# Editing a nanobody against RamR

The target is the LuxR-type helix-turn-helix domain of the response regulator RamR from Streptomyces coelicolor.

Target sequence: LKGAEMPLTTRELGVLTLASQGAPIAEIAARLHLSRGTVRNYMATAVRKVGARNRVDAIRIVQSAG

Starting nanobody, numbered sequentially: QVQLVESGGGSVQAGGSLRLSCAASGKIFDNHVFGWFRQAPGKEREGVAALIKRNGNTYYADSVKGRFTVSLDNAKNTVYLQMNSLKPEDTALYYCAADDEPIGDYVDDWYYDYWGQGTQVTVSA

The two are predicted to dock like this:
């Protein structure tokens, strides 16, 4: 992912991507066969790895890189 | 798993105070986080304050820091939002929310699945 300080894993990118499409946590968890807690943790990690201030900023960064 | 009921909303003049309550019931664990959120007409819902049950740590949005205080009565499982020095821009429907850790941003509503019905706060000039 462009601009990331550390590369995102497939799961981290998946969570960030689905969230950017408007999917809520319960839906992301069901689609990826993960717990809600795991989804929340992947989002928090992805936000940190892309150098974003928060989730909304991270989504904007990913969308602008695409 | 968690039911949340807000109360304490009402109308008040600018400069006044109100205390909102959020009664929590169901399965409540030490790693629960409680958040207060608000939505004014025509605006997106925004985070106001949060409290972690385990350690009592609190977080506040910049717009309310110094004016609002969140607290928890462990015996009643009731979270309070004390709102002082109210301004017309504080007018909104206020929601209580809860979920367990991990919460990546305590004032980001995306991280919370359990919500109350909301209680209206109206601050007249």
């Amino acid at each position: 992912l462009k601009g990331a300080e550390m590369p995102l894993t497939t799961r981290e990118l998946g969570v960030l991507t689905l969230a950017s499409q408007g999917a809520p946590i319960a839906e992301i968890a069901a689609r990826l066969h993960l717990s809600r807690g795991t989804v929340r943790n992947y989002m928090a990690t992805a936000v940190r790895k892309v150098g974003a201030r928060n989730r909304v900023d991270a989504i904007r960064i990913v969308q602008s890189a695409g | 798993q968690v039911q949340l009921v807000e109360s304490g909303g009402g109308s008040v003049q600018a400069g006044g105070s109100l205390r909102l309550s959020c009664a929590a019931s169901g399965k409540i664990f030490d790693n629960h986080v409680f958040g207060w959120f608000r939505q004014a007409p025509g605006k997106e819902r925004e985070g106001v304050a949060a409290l972690i049950k385990r350690n009592g740590n609190t977080y506040y949005a910049d717009s309310v820091k110094g004016r609002f205080t969140v607290s928890l009565d462990n015996a009643k499982n009731t979270v309070y939002l004390q709102m002082n020095s109210l301004k017309p821009e504080d007018t909104a429907l206020y929601y209580c929310a809860a979920d367990d850790e991990p919460i990546g941003d305590y004032v980001d509503d995306w991280y919370y699945d359990y919500w109350g019905q909301g209680t209206q706060v109206t601050v007249s000039a």

All structures and binding effects described here are computed, not measured.

## Around target R40 and R55

In the binder's CDR3 loop, D100 makes a backbone hydrogen bond to target R40, and D108 a salt bridge with target R55. What happens with D to E at position 100 and D to K at position 108?

Prediction: This mutant is expected to reduce affinity sharply, so the starting design remains the reference, the best so far. No reliable pose emerges; lysine may repel target R55.

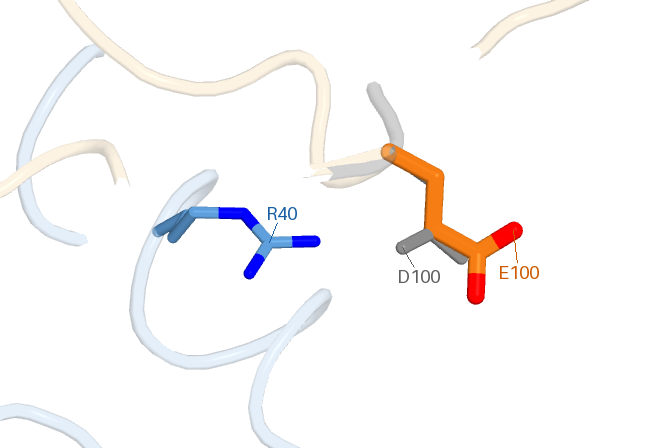
D to E at position 100, overlaid on the reference pose near target R40 (old side chain gray, new orange, target blue). Throughout, dashed lines are the polar contacts of just the one model drawn; some don't hold up in repeat predictions, and the text doesn't count them.

Binder W110 rests against target A19, I25, M43 and R55, and binder Y111 against target R40 and M43. What about W to F at position 110, Y to P at position 111 and D to E at position 100?

Prediction: Greatly reduced affinity is expected, with no dependable pose. Proline removes an aromatic ring and may distort the loop.

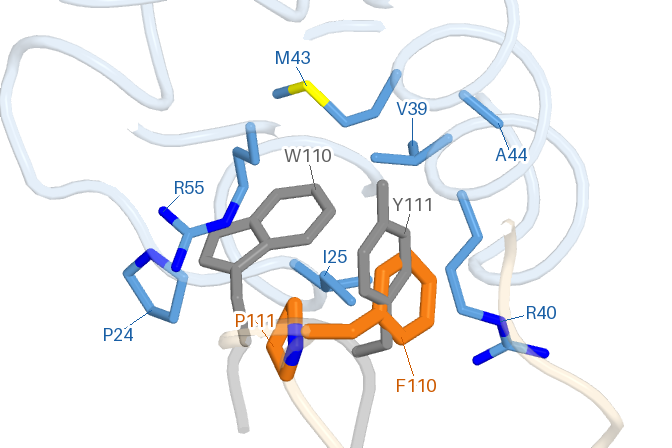
The edits to F110 and P111, overlaid on the reference pose near target I25, R40 and M43.

Would Y to W at position 111 alone suit target R40 and M43?

Prediction: It is expected to enhance affinity and becomes the reference. W111 keeps both contacts, reaches target A44 and adds a backbone hydrogen bond to R40. Binder I103 also gains A44. Broader packing probably outweighs two lost links: binder D99 to target R36, and binder P102's hydrogen bond to R40.

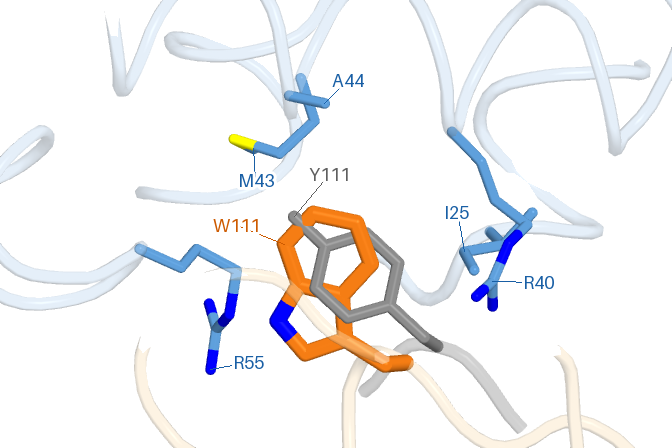
Y to W at position 111, beside target R40, M43 and A44.

Binder D99 pairs with target R40, while binder G104 grazes target R53 and N54. How do D to Q at position 99 and G to Q at position 104 fare?

Prediction: Together they are expected to reduce affinity. Q99 only brushes R40, and Q104 has no lasting contact. Binder D113 gains a salt bridge to R40, but D100's hydrogen bond and I103's contact with target A44 disappear, plausibly a poor trade.

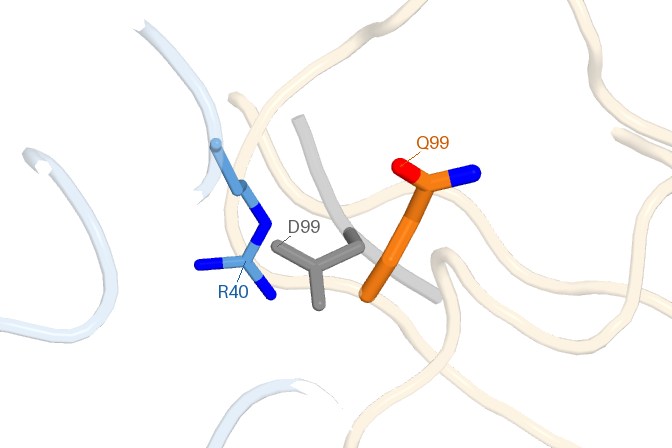
D to Q at position 99, beside target R40.

Next to target R53 and N54, try G to P at position 104, with D to E at position 108, the partner of target R55. What follows?

Prediction: A large reduction in affinity is expected, and the pose is uncertain. The loop may need glycine's flexibility, aspartate's shorter reach, or both.

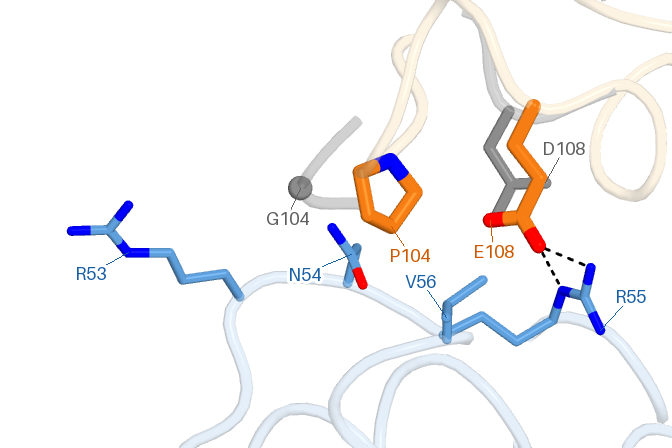
The edits to P104 and E108, near target R53, N54 and R55.

Binder V107 has no stable contact, while W110 and W111 flank target M43. What of V to F at position 107 with W to F at positions 110 and 111?

Prediction: These edits are expected to reduce affinity markedly, leaving no trustworthy pose. Shrinking both rings may loosen the packing.

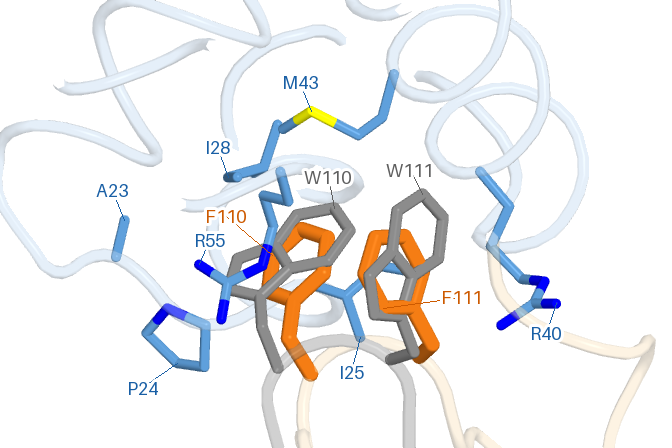
W to F at positions 110 and 111, near target I25, R40 and M43.

Binder D108 pairs with target R55. What does D to S at position 108 do alone?

Prediction: It is expected to reduce affinity severely. No pose is reliable, but serine cannot form the salt bridge, suggesting that this charge pair anchors the loop.

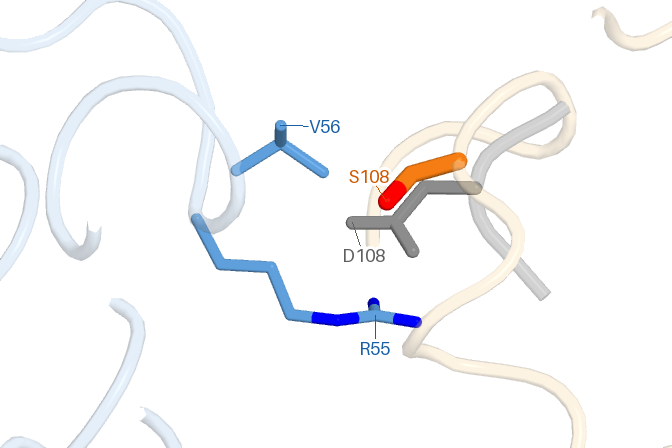
D to S at position 108, beside target R55 and V56.

## The nonpolar surface and its edges

Binder I103 lies against target A44 and V47. How does I to Y at position 103 compare?

Prediction: Enhanced affinity is expected, making this the reference. Y103 touches the same residues, perhaps covering them more fully with its ring.

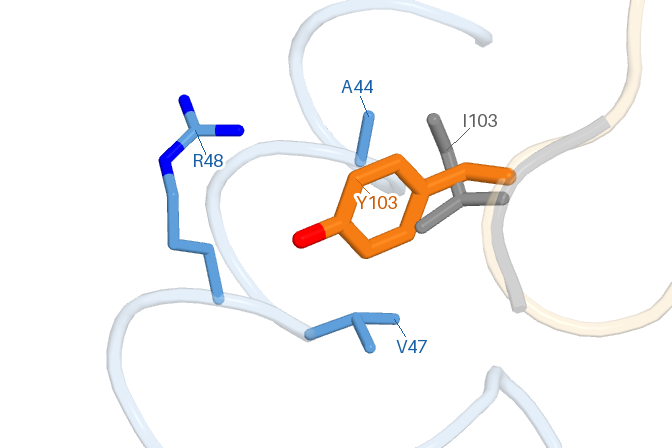
I to Y at position 103, beside target A44, V47 and R48.

Binder R54, in CDR2, lacks steady contacts; W110 packs around target I25 and hydrogen-bonds to target A23's backbone; D113 pairs with target R36. What about R to K at position 54, W to F at position 110 and D to E at position 113?

Prediction: The trio is expected to reduce affinity greatly. K54 stays uninvolved and E113 keeps the salt bridge. F110 loses target A19 and the A23 bond, which may contribute.

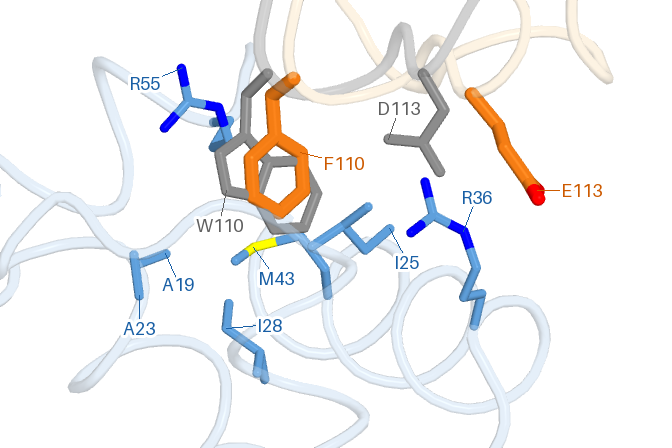
The edits to F110 and E113, near target A23, I25 and R36.

Binder H32, in CDR1, has no stable partner, and D105 leans on target N54. What if H to Y at position 32 and D to E at position 105 accompany W to F at position 110?

Prediction: Sharply reduced affinity is expected. Without a credible pose, contacts cannot explain why.

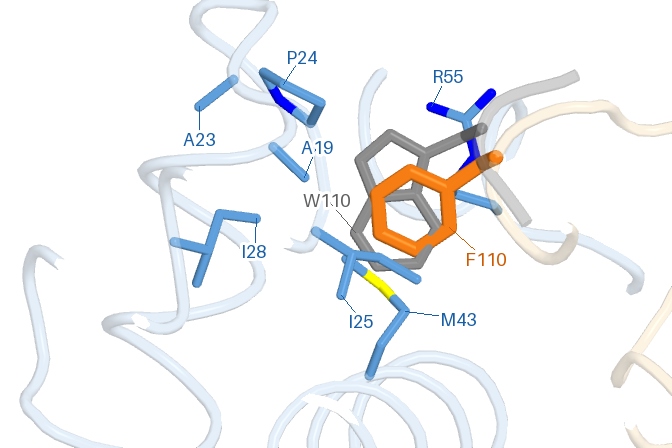
W to F at position 110, near target A19, I25 and M43.

Binder G104 and D105 both border target N54. What comes of G to S at position 104 and D to N at position 105?

Prediction: The pair is expected to reduce affinity substantially, with no settled pose. Lost flexibility or lost negative charge could be responsible.

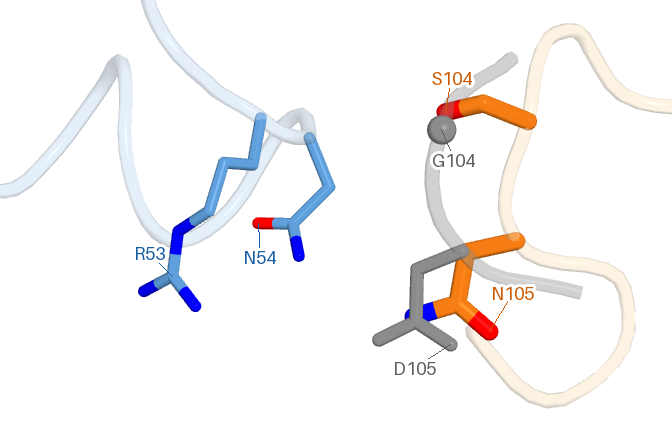
The edits to S104 and N105, near target R53 and N54.

Binder W110 combines nonpolar packing with its bond to target A23. What does W to F at position 110 do by itself?

Prediction: It is expected to reduce affinity. F110 keeps the packing partners but lacks tryptophan's ring NH, so the missing hydrogen bond is the likely cost in this pose.

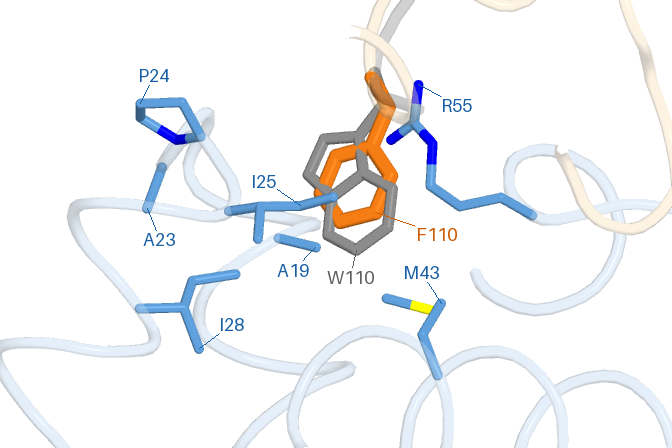
W to F at position 110, beside target A23, I25 and I28.

Binder P102 only skims target R40. What if P to D at position 102 joins W to F at position 110 and D to E at position 113, beside target I25 and R36 respectively?

Prediction: This combination is expected to enhance affinity and becomes the reference. The pose shifts. D102 has no steady contact, F110 gains packing and a backbone hydrogen bond with R40, and E113 bridges both R36 and R40. Binder Y103 trades target V47 for R40 and a hydrogen bond to N41, while binder W111 reaches target R55. Binder D100 and E101 lose their backbone bonds to R40. The rearrangement may offset the lost A23 bond, though no single edit can take credit.

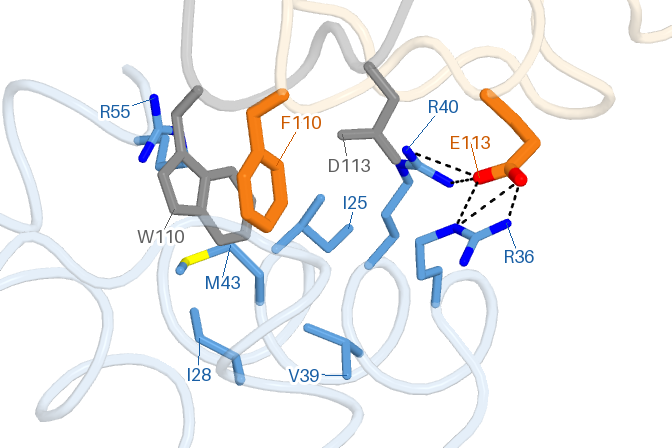
The edits to F110 and E113, near target I25, R36 and R40.

## From target R36 across to N54 and R55

Binder D108 pairs with target R55, W111 covers target M43 and A44, and Y112 makes a backbone hydrogen bond to target R40. How about D to Q at position 108, W to I at position 111 and Y to W at position 112?

Prediction: A steep reduction in affinity is expected, with no convincing pose. Losing both a charge pair and a broad ring is a plausible cause.

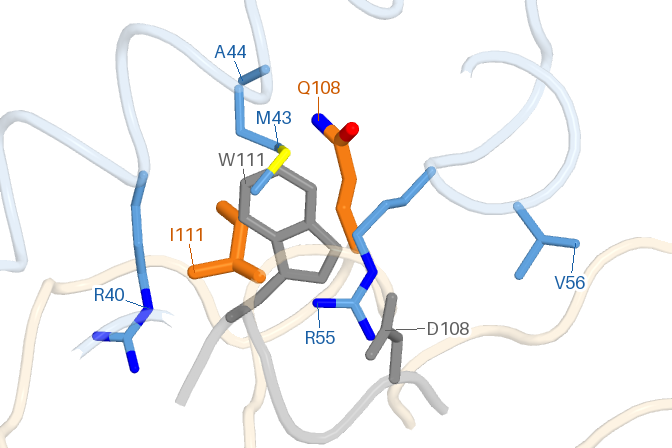
The edits to Q108 and I111, near target M43, A44 and R55.

Binder F110 sits against target I25, R40, M43 and R55. What follows from F to G at position 110?

Prediction: This edit is expected to reduce affinity drastically. The pose is unresolved, but glycine presumably leaves that surface uncovered and loosens the loop.

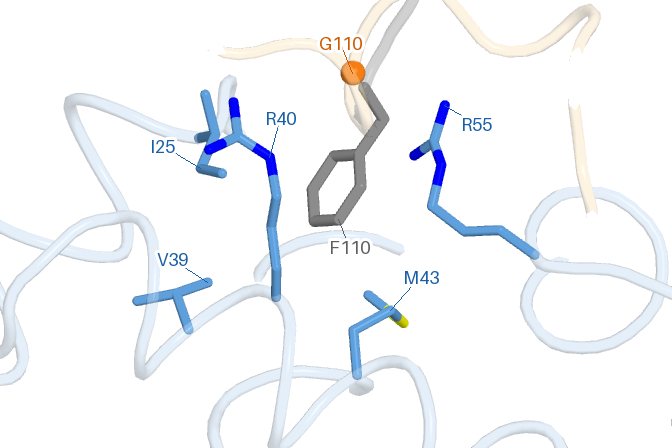
F to G at position 110, overlaid on the reference pose near target I25 and M43.

Binder D105 grazes target N54 and R55, while Y112 and E113 hold target R40. What about D to F at position 105, Y to Q at position 112 and E to M at position 113?

Prediction: Much reduced affinity is expected, without a dependable pose. Methionine cannot keep E113's salt bridges, which may be part of the reason.

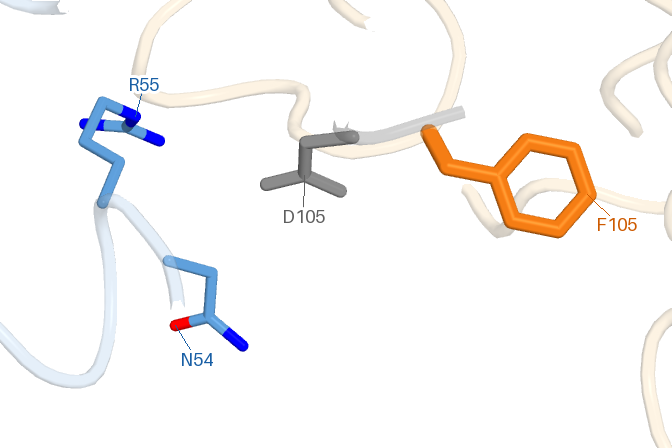
D to F at position 105, overlaid on the reference pose near target N54 and R55.

With binder D105 brushing target N54 and R55, and binder V107 lacking a partner, what do D to E at position 105 and V to F at position 107 bring?

Prediction: They are expected to enhance affinity, and both are kept. E105 settles against N54 and R55 and hydrogen-bonds to R55's backbone, while F107 makes no steady contact. Glutamate's extra reach may help, but neither edit is tested alone.

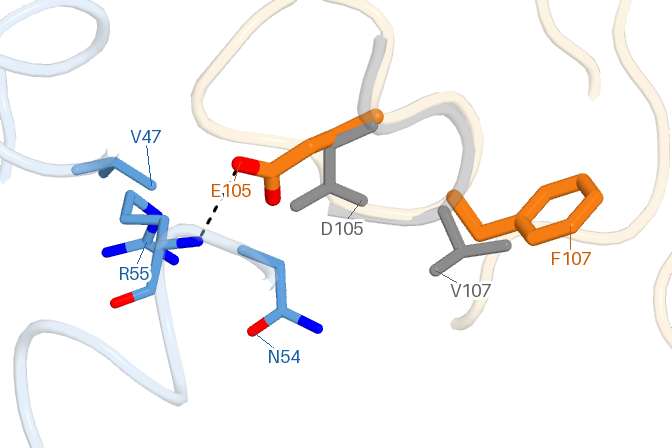
The edits to E105 and F107, near target V47, N54 and R55.

## The whole interface

The best design carries D102, Y103, E105, F107, F110, W111 and E113, which together are expected to enhance affinity greatly over the start.

Final sequence: QVQLVESGGGSVQAGGSLRLSCAASGKIFDNHVFGWFRQAPGKEREGVAALIKRNGNTYYADSVKGRFTVSLDNAKNTVYLQMNSLKPEDTALYYCAADDEDYGEYFDDFWYEYWGQGTQVTVSA

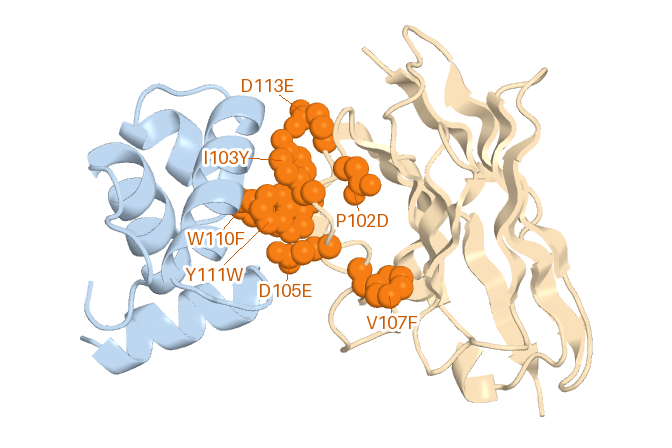
The final complex, with the target pale blue, the binder pale orange and changed side chains as orange spheres.

The predictions favor a CDR3 that surrounds aromatic rings with acids. Binder D99 and E113 meet target R40, E113 also meets target R36, and D108 pairs with target R55. Rings at binder positions 103, 110 and 111 cover target I25, M43, A44 and the nearby arginines, with tryptophan preferred at 111. Glutamate at 105 suits the target's N54 edge in the final pose.

They disfavor removing the acid at 108 or the ring at 110. Phenylalanine at 110 comes out ahead only alongside D102 and E113. Replacing G104, shrinking W111 or neutralizing position 99, 105 or 113 also looks risky, though that evidence comes only from combined edits.